Student: A phenylalanine in a target loop sits among several of the nanobody's side chains. What surrounds it?

Tutor: A hydrophobic helix and charged loops of the target, a Roadblock/LAMTOR2 domain-containing protein from Candidatus Lokiarchaeota archaeon. All structures and binding outcomes here are computed, not measured.

Student: The target sequence is: MKDVINSTQICNFLDDVEHNFPNFVAAVISDSDGLPIGSKIPKGFQYQENILALEAITREKGFLENSNYIKVKVALNEDKSVRLLLLLNKPKNYLNGFKNLKRIVQRQMLF

The starting nanobody, numbered sequentially, is: EVQLVESGGGLVQTGDSLRLSCAASGSTFGISVMAWFRQAPGKQRELVARVARSGSTDYADFAKVRFTISRDTAKQTVYLQMSSLRPEDTAVYYCAVIRGEDDYWGQGTQVTVSS

This is the structural model for those sequences.
């Protein structure tokens, strides 16, 4: 129970993240080895889940060349063993989304 | 602070095999992931395969059958064994590693597969 996260809980978390960003494109949760734990990716997206999982565990540079997306990288737990990558379209105003993301991450107990 | 040197590329025929090598030097303690990417002319760079410190591997769909990634931890070297090569495998192949949260890249090695 403590160390097991079911797919429904991951989907609900990612749905909550998506709901707080009108400009949401995709999200991947990755472990420290760059393996995907869960994702929400549009069908036919230009980036596969596995490269997004690797991107999630890098700080500033990354593997996504020529990306037109805003990349948001957040640790989901204290030892940073679980990471979120969030891809967003460039919006006019997205400051409220980031404030809500911080709150959502702080309140979740899944990781 | 990590330097990567690829080798093993070249011109080969359809159906041939090639083995790429990438040696990491410098501050190599703590490298968690070693990976191969490729970029064909006019295409975006794509993941080929990666191997983690744990030994965990993952492959792009096109590589799952014909390519094998492996890692020699003592030498801090990653290999890509490519078999049954096809003209569509023609690309520059790049080695990449993750140390901490930073990514490092080699200069690439050209693989050209003729019909």
């Amino acid at each position: 129970m403590k160390d097991v996260i079911n797919s429904t809980q991951i989907c609900n978390f990612l749905d909550d993240v998506e709901h707080n960003f009108p400009n949401f494109v995709a999200a991947v949760i990755s472990d420290s080895d760059g393996l995907p734990i869960g994702s929400k990716i549009p069908k036919g997206f230009q980036y596969q889940e596995n490269i997004l999982a690797l991107e999630a565990i890098t700080r500033e540079k990354g593997f996504l060349e020529n990306s037109n997306y805003i990349k948001v990288k957040v640790a989901l737990n204290e030892d940073k063993s679980v990471r979120l990558l969030l891809l967003l379209n460039k919006p006019k105003n997205y400051l409220n989304g980031f404030k809500n993301l911080k709150r959502i991450v702080q309140r979740q107990m899944l990781f | 602070e990590v330097q990567l040197v690829e080798s093993g590329g070249g011109l080969v025929q359809t159906g041939d095999s090639l083995r790429l090598s990438c040696a990491a030097s410098g501050s190599t303690f703590g490298i968690s992931v070693m990976a191969w990417f490729r970029q064909a002319p006019g295409k975006q760079r794509e993941l080929v395969a990666r191997v983690a410190r744990s030994g965990s591997t993952d492959y792009a769909d096109f590589a799952k059958v014909r390519f094998t990634i492996s890692r020699d931890t003592a030498k801090q070297t990653v290999y890509l064994q490519m078999s049954s090569l096809r003209p569509e495998d023609t690309a520059v192949y790049y080695c990449a590693v993750i140390r901490g949260e930073d990514d490092y890249w080699g200069q690439g090695t050209q693989v050209t597969v003729s019909s």

The first candidate has Ser54→His and Asp103→Met in the binder. Ser54 hydrogen-bonds to target Asp33, while Asp103 bonds to target Gly62's backbone and touches that phenylalanine, Phe63. What happens?

Tutor: Predicted binding hardly changes. Both hydrogen bonds go, but methionine's packing against target Gly62 and Phe63 may compensate.

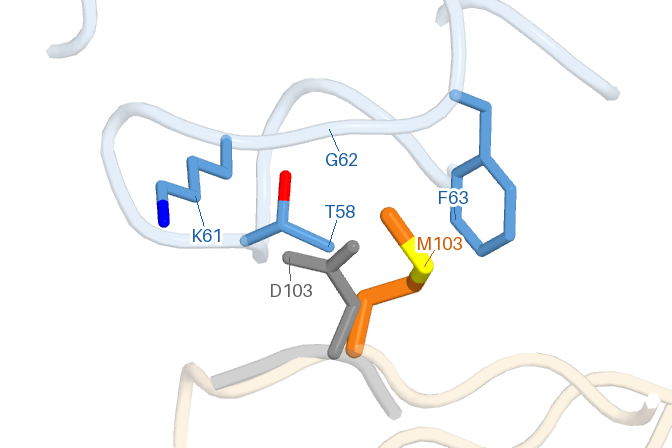
Asp103→Met near target Gly62 and Phe63, with the old side chain gray, the new orange and the target blue. Here and below, any dashes link polar atoms that lie close in one sampled model; only those that persist from model to model count as bonds in the text.

Student: What about Arg50→Ser with Glu101→Asp? Arg50 lies against target Leu35 and Leu54. Glu101, in CDR3, forms salt bridges with target Arg59 and Arg83, plus a backbone bond with Arg59.

Tutor: It is predicted to bind about equally. Serine only grazes target Leu54, but aspartate keeps the bridges and backbone bond, probably cushioning the change.

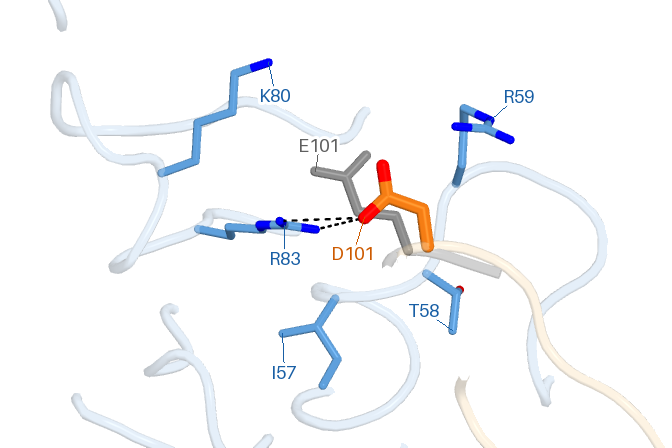
Glu101→Asp near target Arg59 and Arg83.

Student: And Phe29→Ser with Val33→Ile, in CDR1? Phe29 has no stable contact, and Val33 brushes target Asp33, Leu54 and Ile57.

Tutor: The prediction stays level. Ser29 is also uninvolved, while the larger isoleucine settles against target Asp33 and Leu54 without evident benefit.

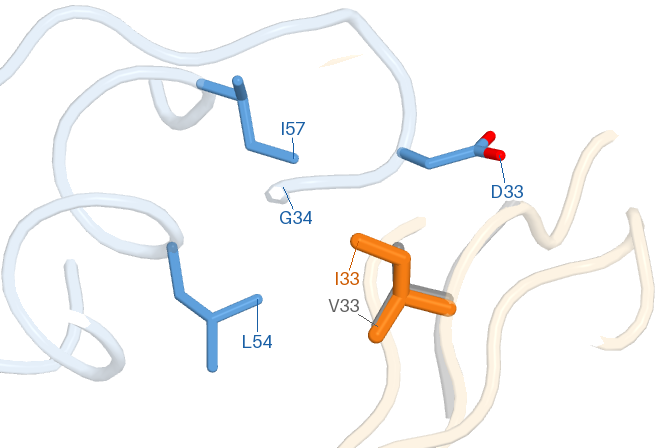
Val33→Ile near target Asp33 and Leu54.

Student: Suppose Val33→Ser accompanies Glu101→Lys, altering that light contact and the salt-bridging residue?

Tutor: This is predicted to bind far worse, with no reliable placement. The target's arginines may repel lysine, though serine could contribute.

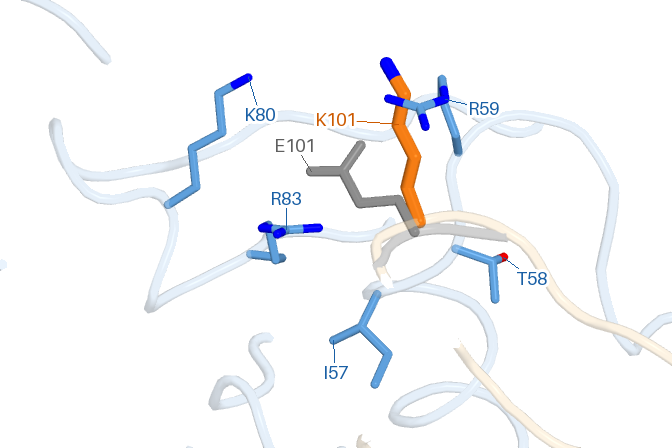
Glu101→Lys, overlaid on the parent's pose, near target Arg59 and Arg83.

Student: How about Ser56→Asp, at a residue skimming target Leu35, with Glu101→Leu at the arginines?

Tutor: Modelled binding is much the same. Asp56 makes no lasting contact. Leucine retains the backbone bond and packs against both target arginines, perhaps offsetting the lost bridges.

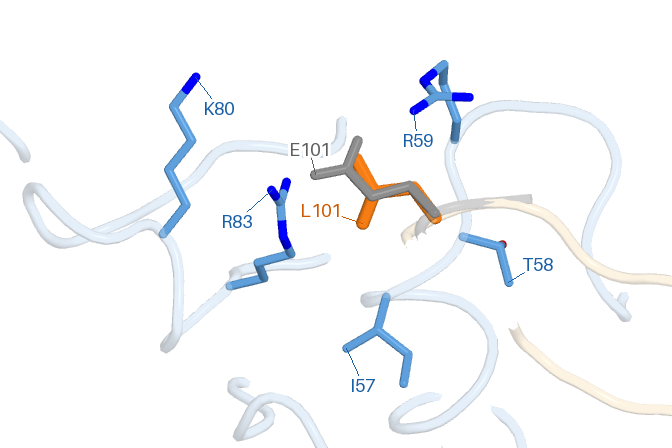
Glu101→Leu near target Arg59 and Arg83.

Student: Consider Thr57→Ile and Asp103→Asn. Binder Thr57 has no steady contact, and Asp103 meets target Gly62 and Phe63.

Tutor: The pair is predicted to bind better, and both substitutions enter the parent sequence. Binder Ile57 stays uninvolved. Asparagine keeps the hydrogen bond and adds packing on target Gly62, while binder Ser56 and Asp58 reach target Asp33 and Leu35, respectively. Shedding charge may help, but neither substitution is isolated.

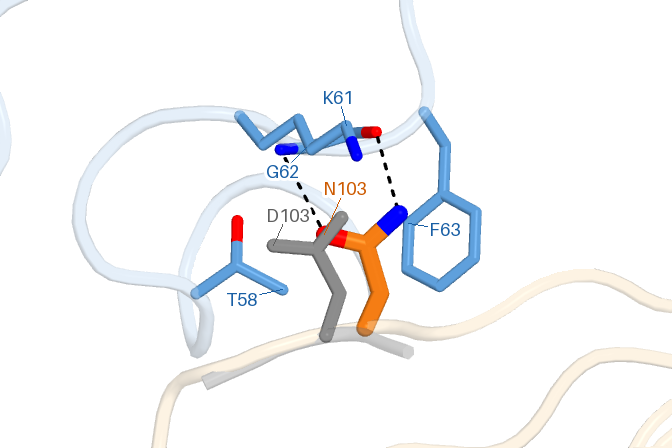
Asp103→Asn near target Gly62 and Phe63.

Student: What of Arg50→Phe with Ile98→Pro? Arg50 now touches target Leu35, and CDR3's Ile98 nestles against target Ile57, Thr58 and Phe63.

Tutor: That candidate is predicted to bind worse. Phe50 contacts target Gly34, Leu35 and Leu54, but proline retains only Phe63. Binder Glu101 loses its backbone bond, suggesting that proline distorts the loop.

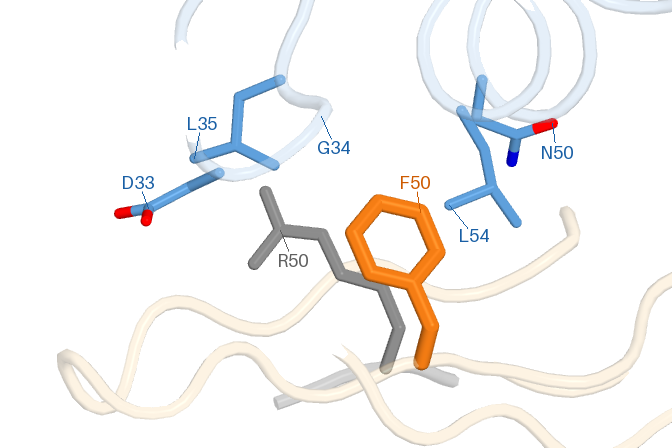
Arg50→Phe near target Gly34, Leu35 and Leu54.

Student: And Ile98→Pro with Glu101→Tyr, replacing that hydrophobic contact and the glutamate at target Thr58, Arg59 and Arg83?

Tutor: Predicted binding is far worse, and no trustworthy pose emerges. Stiffening CDR3 while removing its salt bridges may be too disruptive.

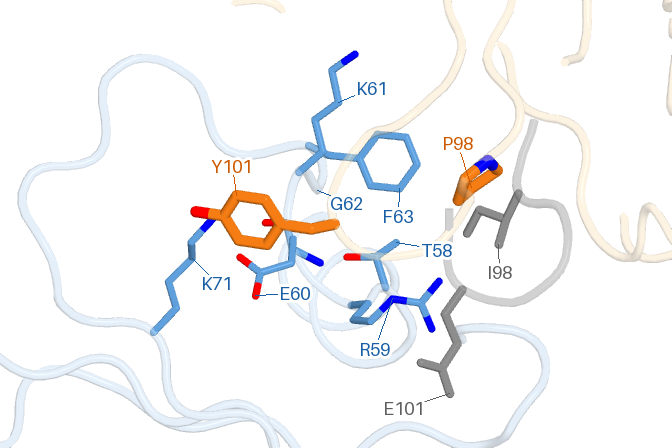
Ile98→Pro and Glu101→Tyr, overlaid on the parent's pose, near target Arg59 and Phe63.

Student: What about Tyr59→Asn with Asn103→Leu? Tyr59 grazes target Asn50, and Asn103 bonds to target Gly62 and touches Phe63.

Tutor: There is little predicted difference. Asn59 loses touch, and leucine gives up the hydrogen bond but covers target Gly62 and Phe63, which apparently suffices.

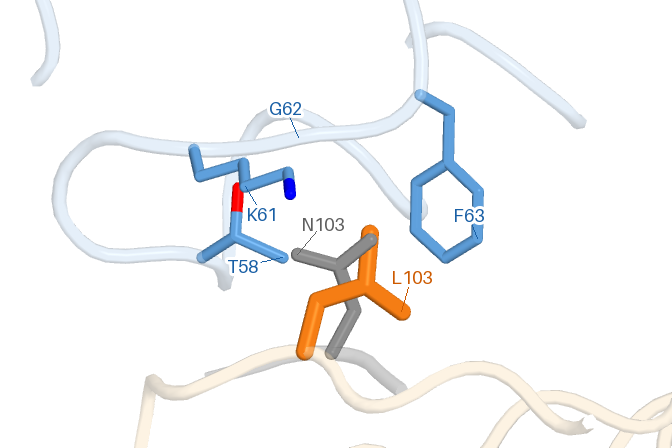
Asn103→Leu near target Gly62 and Phe63.

Student: Take Ser56→Lys and Ala96→Phe. Ser56 rests on target Asp33, and Ala96 just reaches target Phe63.

Tutor: It is expected to bind like the parent sequence. Lysine meets target Leu35, and the new ring packs on Phe63. However, binder Ile98 loses Phe63, and salt bridges to target Glu65 and Arg59 go, so gains may cancel losses.

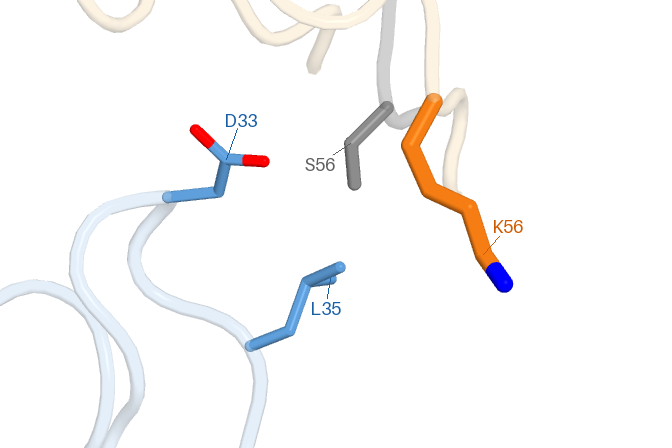
Ser56→Lys near target Asp33 and Leu35.

Student: How do Val33→Arg and Ser56→Tyr fare? Both old residues border target Asp33.

Tutor: They are predicted to bind far worse, without a dependable pose. Arginine may be too bulky or charged beside target Leu54 and Ile57, though tyrosine could share responsibility.

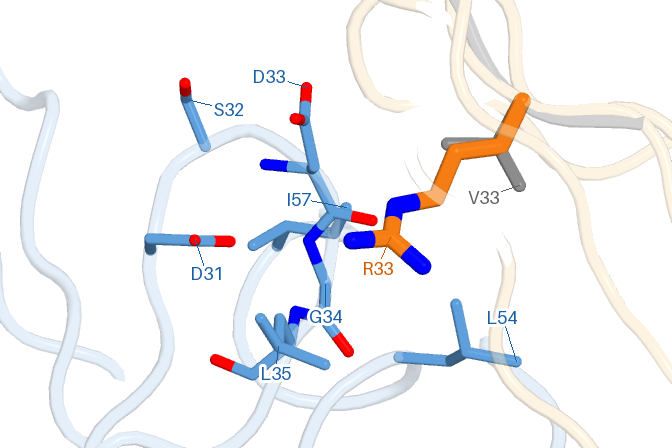
Val33→Arg, overlaid on the parent's pose, near target Asp33, Leu54 and Ile57.

Student: And Tyr59→Ser, by target Asn50, with Ile98→Tyr, against target Ile57, Thr58 and Phe63?

Tutor: The models predict far worse binding. Ser59 still grazes target Asn50. Tyr98 gains target Leu54 but loses Phe63, and the bonds to Asp33 and Glu65 disappear. Since position 59 tolerated asparagine, the new ring is the likelier cause.

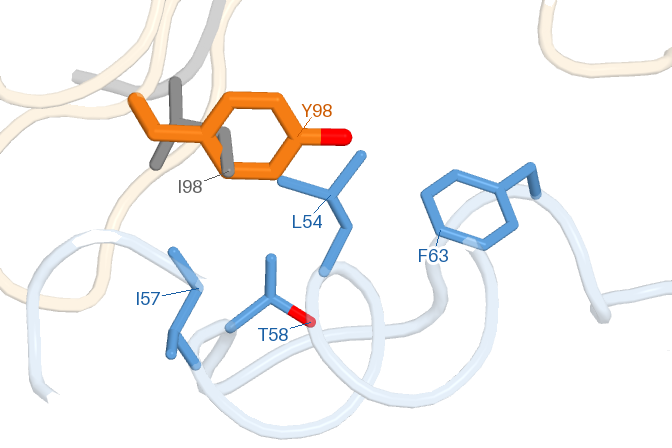
Ile98→Tyr near target Leu54, Ile57 and Phe63.

Student: Suppose Arg50→Glu, on target Leu35, joins Glu101→Gln, at the arginines?

Tutor: This is predicted to bind far worse. Glu50 touches target Leu35 and Leu54, while glutamine keeps the backbone bond without the bridges. Leucine lost those harmlessly, so an acid on a hydrophobic patch near target Asp33 may matter more.

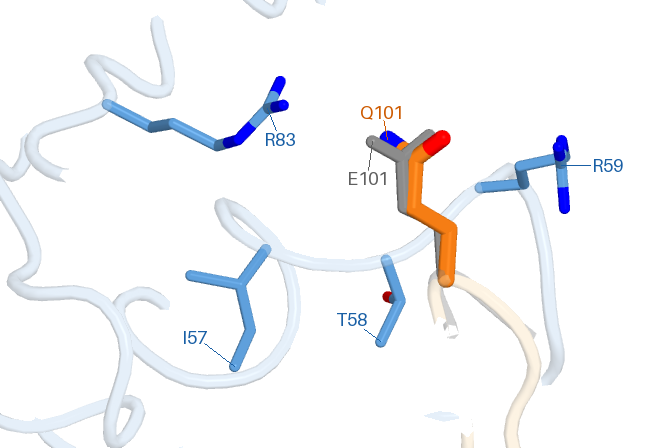
Glu101→Gln near target Arg59 and Arg83.

Student: What about Ile98→Arg and Glu101→Gly, changing the contacts with target Ile57 and Phe63 and with the arginines?

Tutor: Far worse binding is predicted, with no credible pose. Arginine probably suits that hydrophobic spot poorly, and glycine offers neither charge nor side-chain packing.

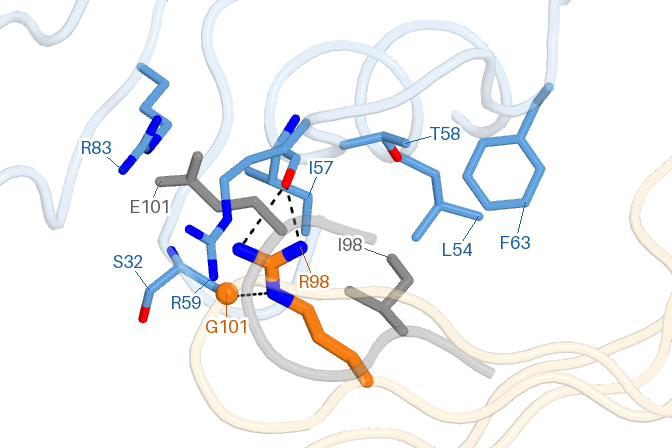
Ile98→Arg and Glu101→Gly near target Ile57, Arg59 and Phe63.

Student: And Phe29→Ser, at a residue without stable contacts, alongside Asn103→Leu, at target Gly62 and Phe63?

Tutor: Predicted binding holds steady. Ser29 remains uninvolved, and leucine's packing again seems to substitute for the hydrogen bond.

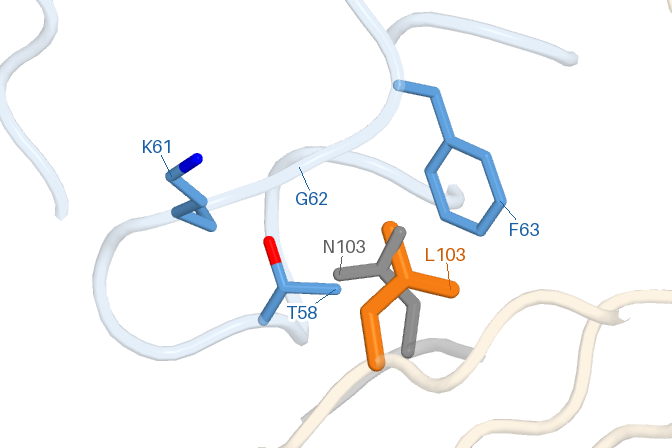
Asn103→Leu near target Gly62 and Phe63.

Student: Consider Ser54→Glu with Glu101→Asp. Those positions bond to target Asp33 and the arginines, respectively.

Tutor: The combination is predicted to bind worse. Glu54 loses the hydrogen bond, and Asp101 bridges only to target Arg59. Histidine at 54 and aspartate at 101 were tolerated before, so repulsion between Glu54 and target Asp33 is plausible.

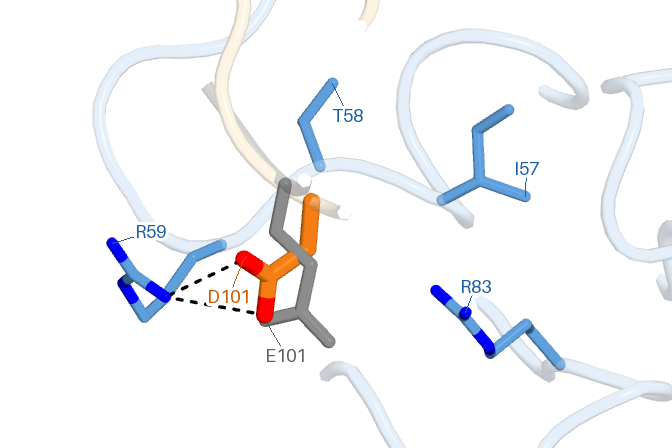
Glu101→Asp near target Arg59 and Arg83.

Student: How about Arg53→Lys with Asn103→Ala? Arg53 has no steady contact, and Asn103 sits against target Gly62 and Phe63.

Tutor: This is predicted to bind better, and both substitutions are kept. Lys53 stays uninvolved. Alanine retains the packing and forms a backbone bond with target Lys61, while binder Asp102 bonds to the backbone of target Glu60 and Lys61. A small side chain may let the loops approach, though lysine's contribution is unresolved.

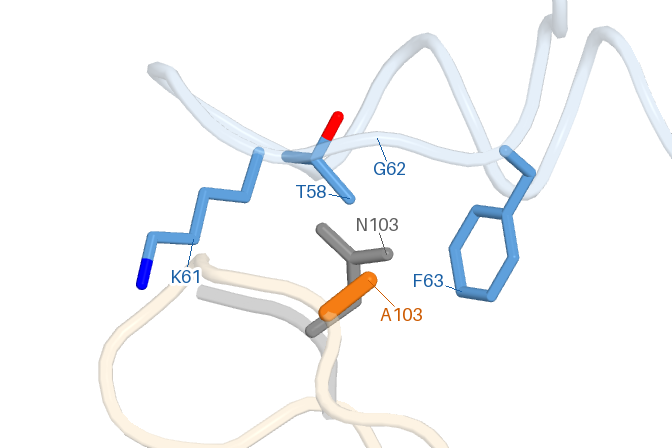
Asn103→Ala near target Lys61, Gly62 and Phe63.

Student: Which sequence is best overall?

Tutor: That one, carrying Arg53→Lys, Thr57→Ile and Asp103→Ala relative to the start. It is predicted to bind far better than the starting nanobody, with a confidently modelled interface: EVQLVESGGGLVQTGDSLRLSCAASGSTFGISVMAWFRQAPGKQRELVARVAKSGSIDYADFAKVRFTISRDTAKQTVYLQMSSLRPEDTAVYYCAVIRGEDAYWGQGTQVTVSS

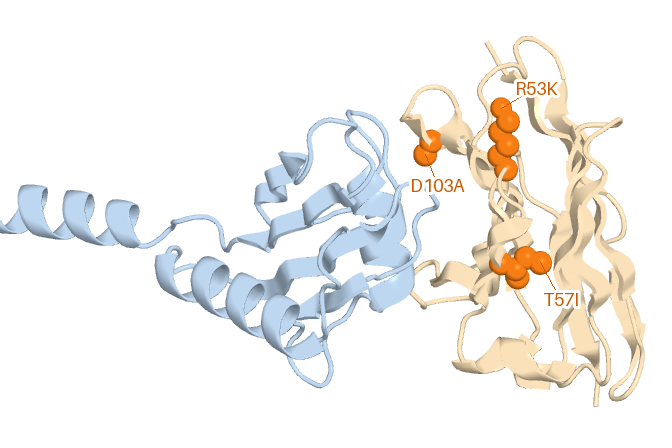
The final complex, with the target pale blue, the binder pale orange and changed side chains as orange spheres.

Student: So what does this target want?

Tutor: The predictions favor hydrophobic cover for target Phe63 and the neighboring helix, supplied by binder Phe37, Leu47, Ile98 and Trp105. Around it, binder Ser54 bonds to target Asp33, binder Arg45 pairs with target Glu65, and binder residues 101 to 103 bond to the target's loop backbone. Position 103 does best uncharged and compact. Position 101 suits glutamate, though aspartate or leucine can serve, and position 33 suits valine or isoleucine.

Because substitutions came in pairs, the warnings are inferences: avoid proline, tyrosine or arginine at binder position 98, glutamate at 50 or 54, arginine at 33, and lysine at 101, facing the target's arginines.